User: The target is the Cyclophilin TM1367-like domain-containing protein from Rhodospirillales.

Target sequence: MPKVKISVGRVALHVDLLDTPTAQAILAAVPFDSRATTWPGEVYFQAPVRAPLEGDALEVVQSGEIVFRSEGESIIIGYGPTPCSEGSEIRLAARANLWGRTSDDLTALSAVEAGDLVRVEAFDPA

Starting minibinder: MESLEERYVRIFNNPAIRRKFRRRLRKGLVRLVKKGKLTFEEAEEEEKIIFEYSLDQAVMTNSVEIGLEVLDKIIKRLDK

Predicted structure:
Amino acid sequence: MPKVKISVGRVALHVDLLDTPTAQAILAAVPFDSRATTWPGEVYFQAPVRAPLEGDALEVVQSGEIVFRSEGESIIIGYGPTPCSEGSEIRLAARANLWGRTSDDLTALSAVEAGDLVRVEAFDPA
Amino acid sequence: MESLEERYVRIFNNPAIRRKFRRRLRKGLVRLVKKGKLTFEEAEEEEKIIFEYSLDQAVMTNSVEIGLEVLDKIIKRLDK
């Protein structure tokens, strides 16, 4: 499976791409830079990617599931309860396409600040 | 044709939309404080987060209706 590295401020995440149209579009667009937006439990950033909403798009994600919001053309990383969440769930405001998974510890994302530099690039473990 | 920056101007920075969101939010939060679900200080903290979050979601989904639904959903969950 191909991989990408997402750097957000001082946090680096290694994402395994799923076999989805969104994942293919993201892989074709790397490398790119962006800037982070932060809210409780989530970090997102714009990506230079167009992909339609997929039939299996998620509103609730599990930690490590990386999604793409078609309408806002942004990658969303949910790492904890958001303002939309009930209890400990990670809930998005609207459905988003699952395109990748990471096993990295996402709690470090709580240190990310709005405007932090984002870079997404192909990753080849060596 | 509309850039995301132009959408922020049209929705997030629109005084009429901001007033609509703030009125609805304050009404909900006042009710929660009266019911003992939140302290006044908690309601002030929640107001700032919910207001900006719900407006941002309206921008990111290109839907004022979804933004208001997010706002309403959060208020309902705080009423638990």

Expert: All structures and binding effects discussed here are computed predictions, not laboratory measurements.

User: The first round swaps M60Q in the binder's helix 3. M60 rests against target Y44 and G72, with a backbone-to-backbone hydrogen bond to G72. What happens?

Expert: Computed binding goes up, and this becomes the running best. Q60 keeps the Y44 contact and the backbone bond, and adds a hydrogen bond to target S74. An amide probably suits this partly polar spot by offering similar reach to methionine with better hydrogen bonding.

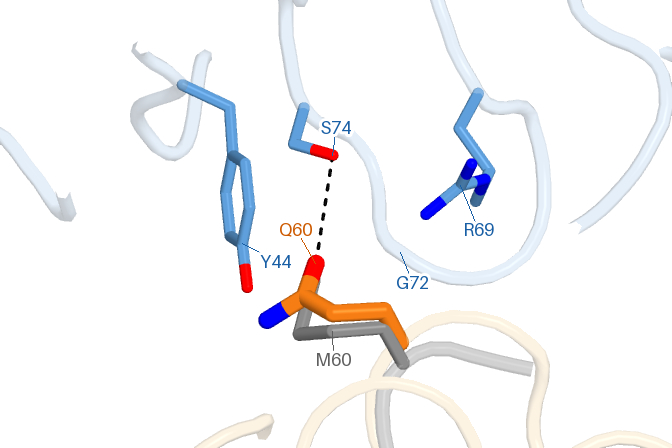
M60Q is shown near target Y44, R69, G72 and S74, with the old side chain gray, the new one orange and target residues blue. Dashes in these pictures mark polar contacts in a single prediction; the text counts only contacts that most of the models share.

User: The binder's M1 has no stable contact with the target. What does M1R do?

Expert: It is expected to enhance affinity, so it is carried forward. R1 forms a salt bridge with target E73 and lies against target R50. The attraction to glutamate seems to outweigh the repulsion between neighboring arginines.

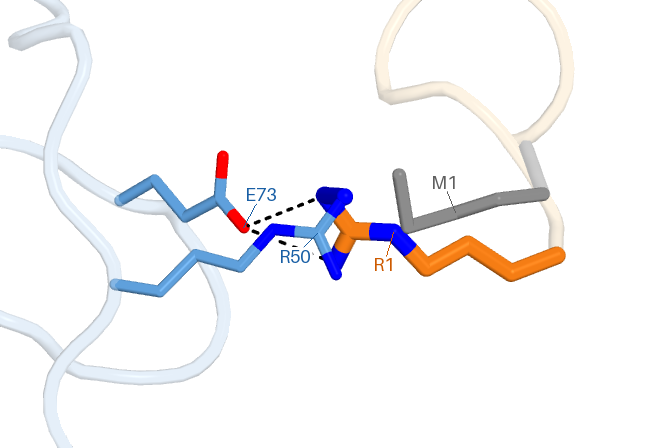
M1R is shown with target R50 and E73.

User: In binder helix 1, R7 hydrogen-bonds to the backbone of target E71. How does R7K fare?

Expert: It brings a predicted loss, so R7 stays. K7 loses that bond and only grazes target Q46. Binder R77 also loses its bond to the target's P83 backbone and sits near the like-charged target R91. Lysine keeps the charge but may lack arginine's reach and bonding geometry.

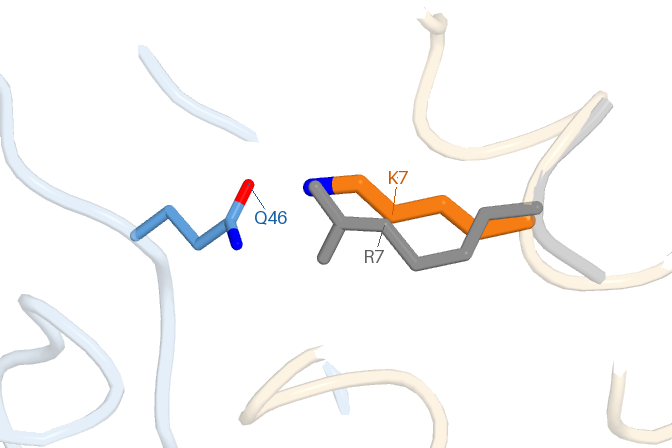
R7K appears near target Q46, with the old binder overlaid on the new pose.

User: Y53, in binder helix 3, presses against target W39, P83 and C84 and hydrogen-bonds to E42. What about Y53F?

Expert: Computed binding goes down, and the swap is dropped. F53 keeps the packing but has no hydroxyl to bond with target E42, suggesting that the ring's polar tip helps in this design.

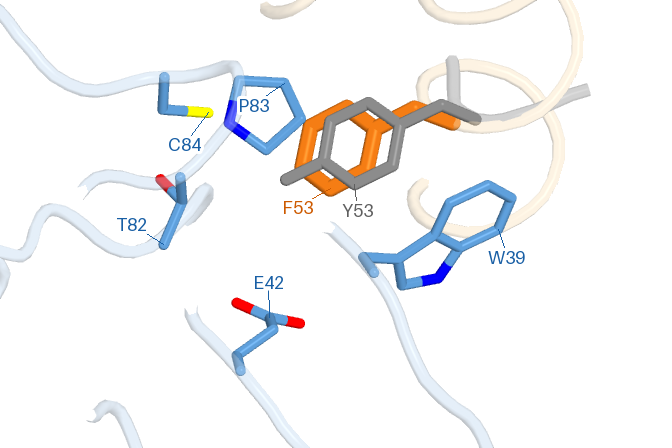
Y53F is shown among target W39, E42, T82, P83 and C84.

User: And Y53M, replacing the same tyrosine with those same contacts?

Expert: The predicted loss is large, so Y53 remains. M53 touches target W39, P40 and P83 but not C84 or E42, and binder D56 loses its packing and hydrogen bond with W39. A flexible chain probably cannot support this patch as a flat ring does.

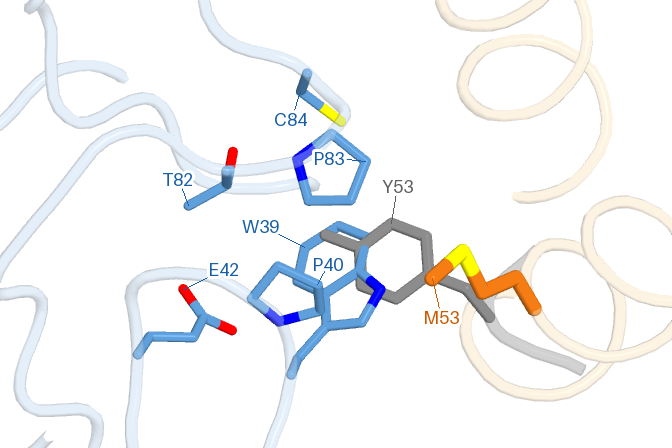
Y53M is shown among target W39, P40, E42, P83 and C84.

User: Q57, on the same binder helix, hydrogen-bonds to target R69 and touches A93. What follows from Q57Y?

Expert: It is predicted to impair binding severely and is set aside. Y57 lies against target R69 and A93 without the hydrogen bond. Some contacts form elsewhere, but binder R7 and R77 lose their bonds to the target backbone. The rigid ring may be too bulky here, shifting how the binder sits.

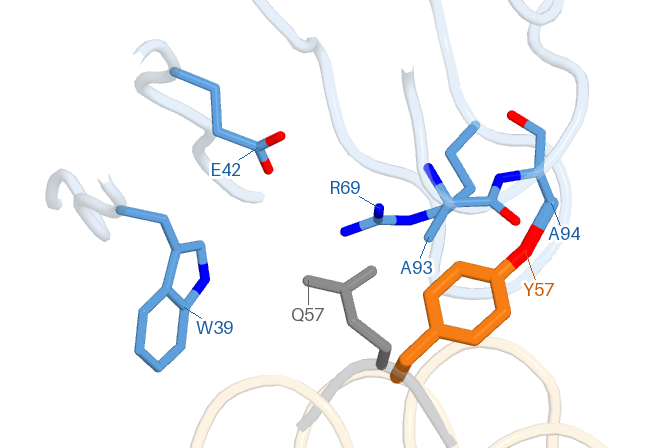
Q57Y appears with target W39, E42, R69, A93 and A94.

User: L4, in binder helix 1, leans on target Q46. How does the L4I round go?

Expert: A predicted gain makes this the running best, alongside M60Q and M1R. I4 still touches Q46. Binder Y8 now hydrogen-bonds to target Y44, and Q60 regains its bond to target S74, which had lapsed. Binder Y53 loses its bond to target E42, so that bond is apparently dispensable. Isoleucine's different branching may subtly reposition helix 1.

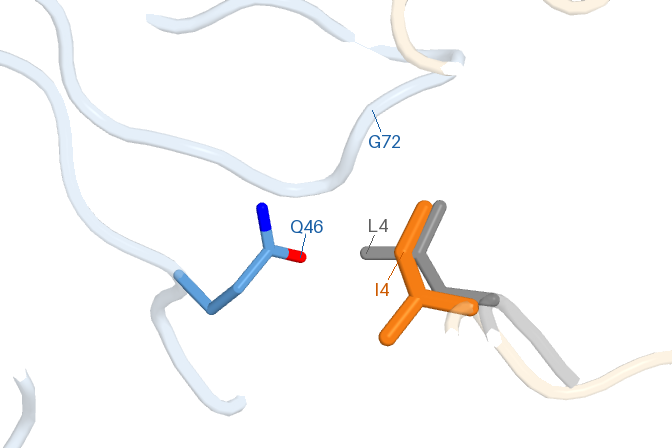
L4I is shown beside target Q46 and G72.

User: D56, in binder helix 3, both touches and hydrogen-bonds to target W39 and Y44. What does D56S do?

Expert: Computed binding goes down sharply, so D56 is kept. S56 merely touches W39, and binder Y8 and Q60 also lose hydrogen bonds to Y44. Aspartate can accept bonds from both the indole NH and the tyrosine hydroxyl, while serine is probably too short to span them.

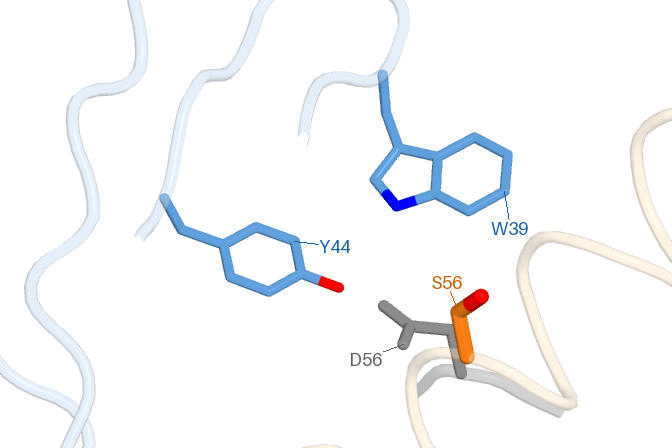
D56S is shown with target W39 and Y44.

User: Returning to binder R7 and its bond to the target's E71 backbone, what about R7M?

Expert: This swap is expected to reduce affinity greatly, and the running best stands. M7 finds no lasting target contact, and binder Q60 comes away from target R69. Methionine is long, but it lacks the side-chain hydrogen bond donors this position seems to need.

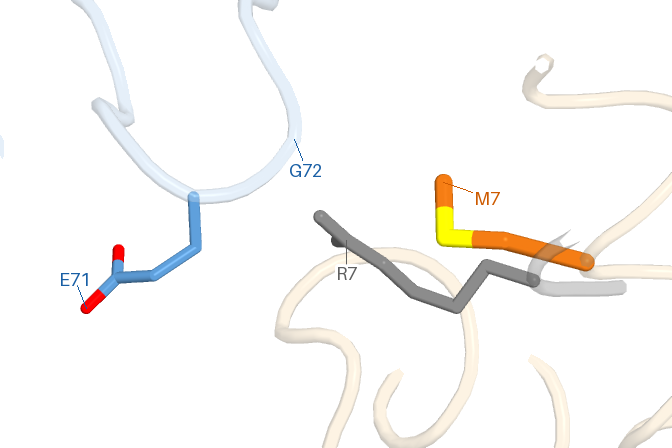
R7M appears near target E71 and G72.

User: V70, in binder helix 4, nestles against target C84 and A93. How does V70K compare?

Expert: It gives a large predicted loss and is not kept. Yet K70 retains that packing, adds a salt bridge to target E59 and hydrogen-bonds to the A93 backbone, although binder Q60 loses its bond to target S74. The contacts don't readily explain the result; fitting a long, charged chain into valine's space may be costly.

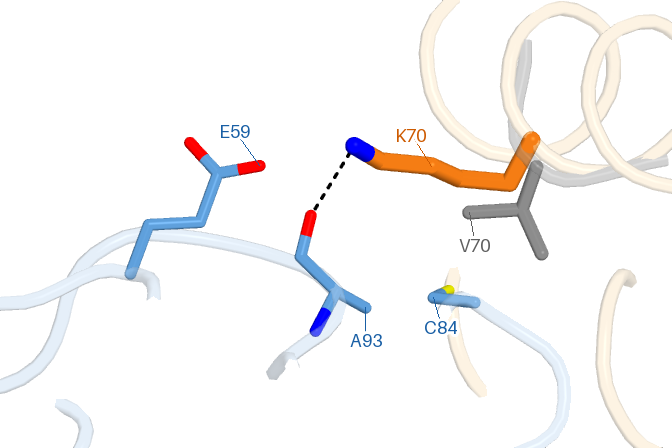
V70K is shown with target E59, C84 and A93.

User: N62, in a binder loop, only brushes target E71. What happens with N62Q?

Expert: Computed binding goes down steeply, leaving N62 in place. Q62 hydrogen-bonds to the E71 backbone, but binder Y8 loses its bond to target Y44, and binder Q60 loses contact with target R69 and its bond to S74. The longer side chain may make its bond at the expense of the surrounding network.

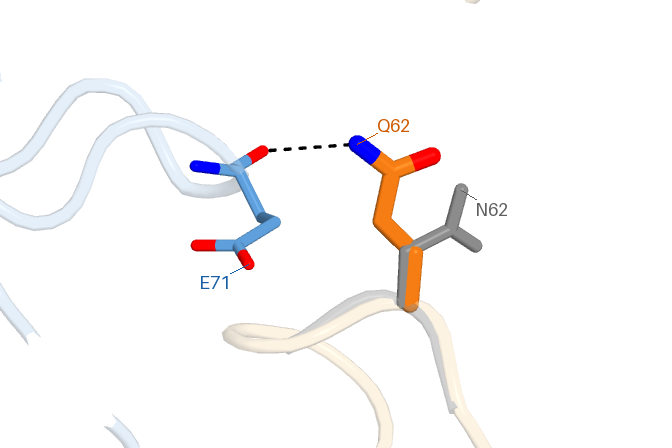
N62Q is shown beside target E71.

User: Binder R1 pairs with target E73 and lies along target R50. What does R1W bring?

Expert: A large predicted loss, so R1 stays. W1 still touches R50 and removes the repulsion, but the salt bridge is gone. Despite new contacts elsewhere, binder R7 loses its bond to target E71, and Q60 its bonds to target Y44 and G72. The charge pair plausibly helps hold this end of the binder in position.

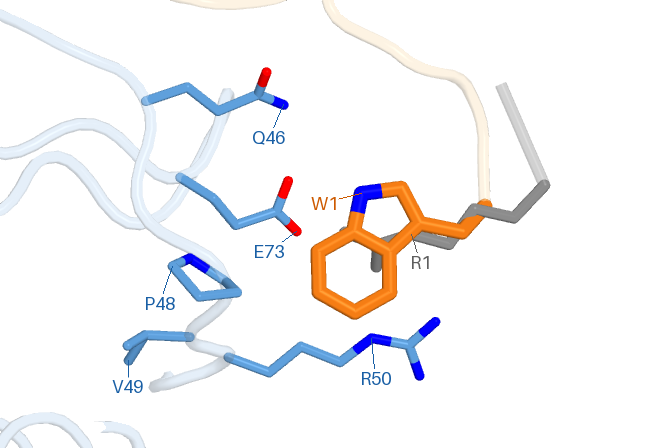
R1W appears near target Q46, R50 and E73, with the old binder overlaid on the new pose.

User: What if binder R7, still bonded to the target's E71 backbone, takes the swap R7Q?

Expert: That is predicted to impair binding heavily, and R7 is retained. Q7 has no consistent target contact, and binder Y8 and Q60 lose their bonds to target Y44. Glutamine can donate hydrogen bonds but is shorter and neutral. Together with lysine and methionine, it suggests that arginine's length, charge and donors work in combination.

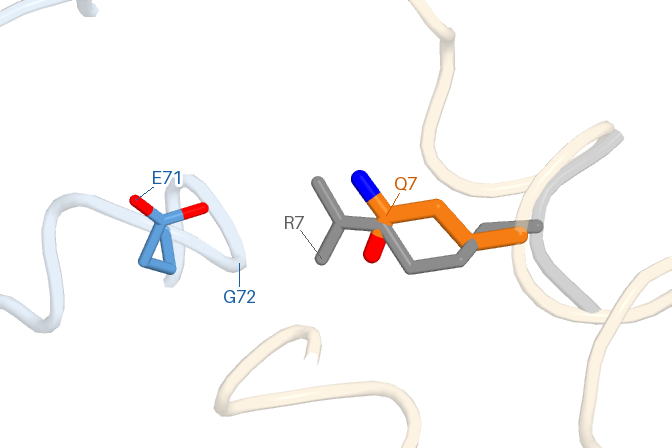
R7Q is shown near target E71 and G72.

User: How about V70F, where the binder's valine contacts target C84 and A93?

Expert: It is expected to reduce affinity substantially, so V70 remains. The prediction cannot place this binder reliably, leaving its contacts unknown. Phenylalanine and lysine are both larger than valine, so crowding is a possible shared cause.

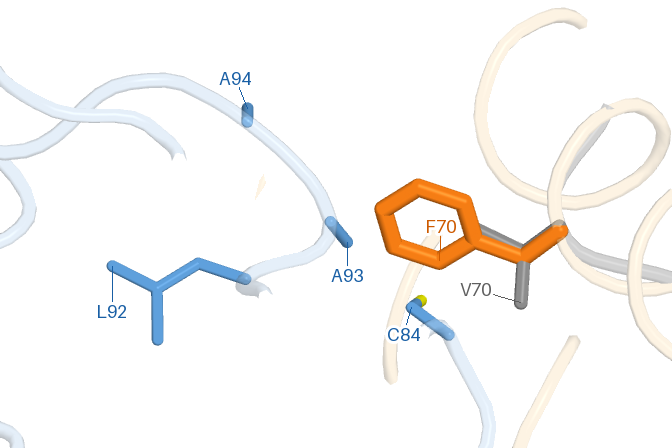
V70F is overlaid on the earlier design's pose, near target C84, L92, A93 and A94.

User: In the running best, binder Y53 sits against target W39, P83 and C84. What does Y53V do?

Expert: Computed binding goes far down, and the swap is discarded. V53 reaches only W39. Other binder residues pick up contacts, but D56 loses its hold on target W39, as it does with Y53M. Phenylalanine is the least damaging replacement tried, which points to the aromatic ring as the main contribution.

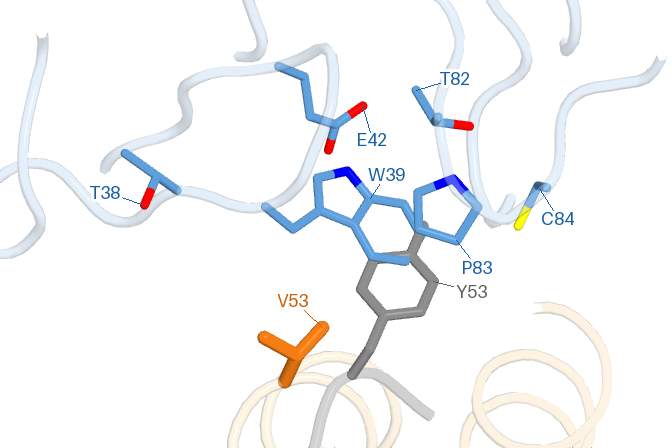
Y53V is shown among target W39, E42, P83 and C84.

User: This round combines Q57M and I66W. Binder Q57 hydrogen-bonds to target R69 and touches A93, while I66, in binder helix 4, hardly reaches A93. What is the result?

Expert: The pair is predicted to improve binding and joins the running best. M57 keeps the A93 contact without the R69 bond, and W66 hydrogen-bonds to the A93 backbone. Binder R7 gains a salt bridge to target E71, while binder I4 and V70 lose their packing on the target. Flexible methionine may fit where tyrosine does not, and tryptophan may add an anchor, but neither swap is tested alone, so neither can take the credit.

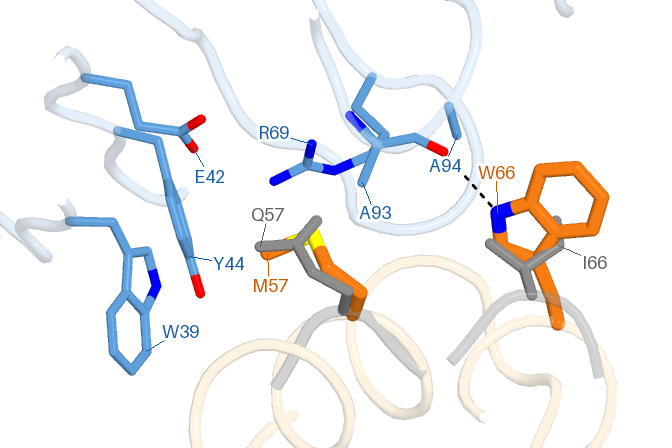
Q57M and I66W appear with target W39, Y44, R69 and A93.

User: K80, at the binder's C-terminus, forms a salt bridge with target E86. What about K80H?

Expert: Computed binding is essentially unchanged, and the running best keeps K80. H80 makes no persistent target contact. The salt bridge probably contributes little, as is common at mobile, water-exposed chain ends.

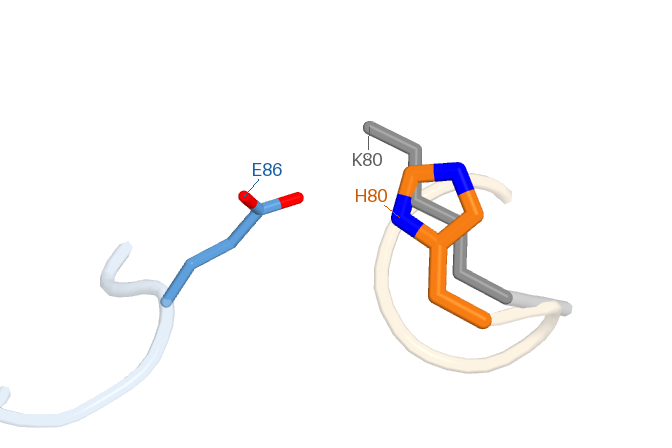
K80H is shown near target E86.

User: Which design is best overall?

Expert: The one carrying M1R, L4I, Q57M, M60Q and I66W. It shows a large predicted gain over the start, with a confidently modelled interface.

Its sequence: RESIEERYVRIFNNPAIRRKFRRRLRKGLVRLVKKGKLTFEEAEEEEKIIFEYSLDMAVQTNSVEWGLEVLDKIIKRLDK

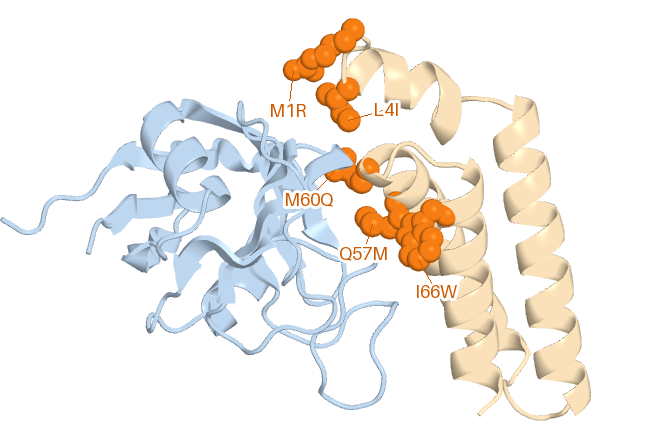
The whole final complex shows the target in pale blue and the binder in pale orange, with side chains that differ from the start as orange spheres.

User: What does this target want from a binder?

Expert: The predictions favor an interface centered on binder helix 3. That means an aromatic ring at 53, preferably tyrosine, against target W39, P83 and C84; aspartate at 56 to bond with target W39 and Y44; and glutamine at 60 for the polar patch around target Y44, G72 and S74.

Near the binder's N-terminus, they favor arginines at 1 and 7, facing target E73 and E71 respectively, and isoleucine at 4, whose benefit may be indirect. Near target A93, they favor binder M57 and W66 as a pair, with compact valine at 70. Binder position 80 appears more tolerant.

They argue against removing the ring at binder position 53, shortening 56, replacing either of those arginines, lengthening 62, putting tyrosine at 57 or enlarging 70. An added hydrogen bond or salt bridge does not ensure a predicted gain, since the rest of the interface has to accommodate it.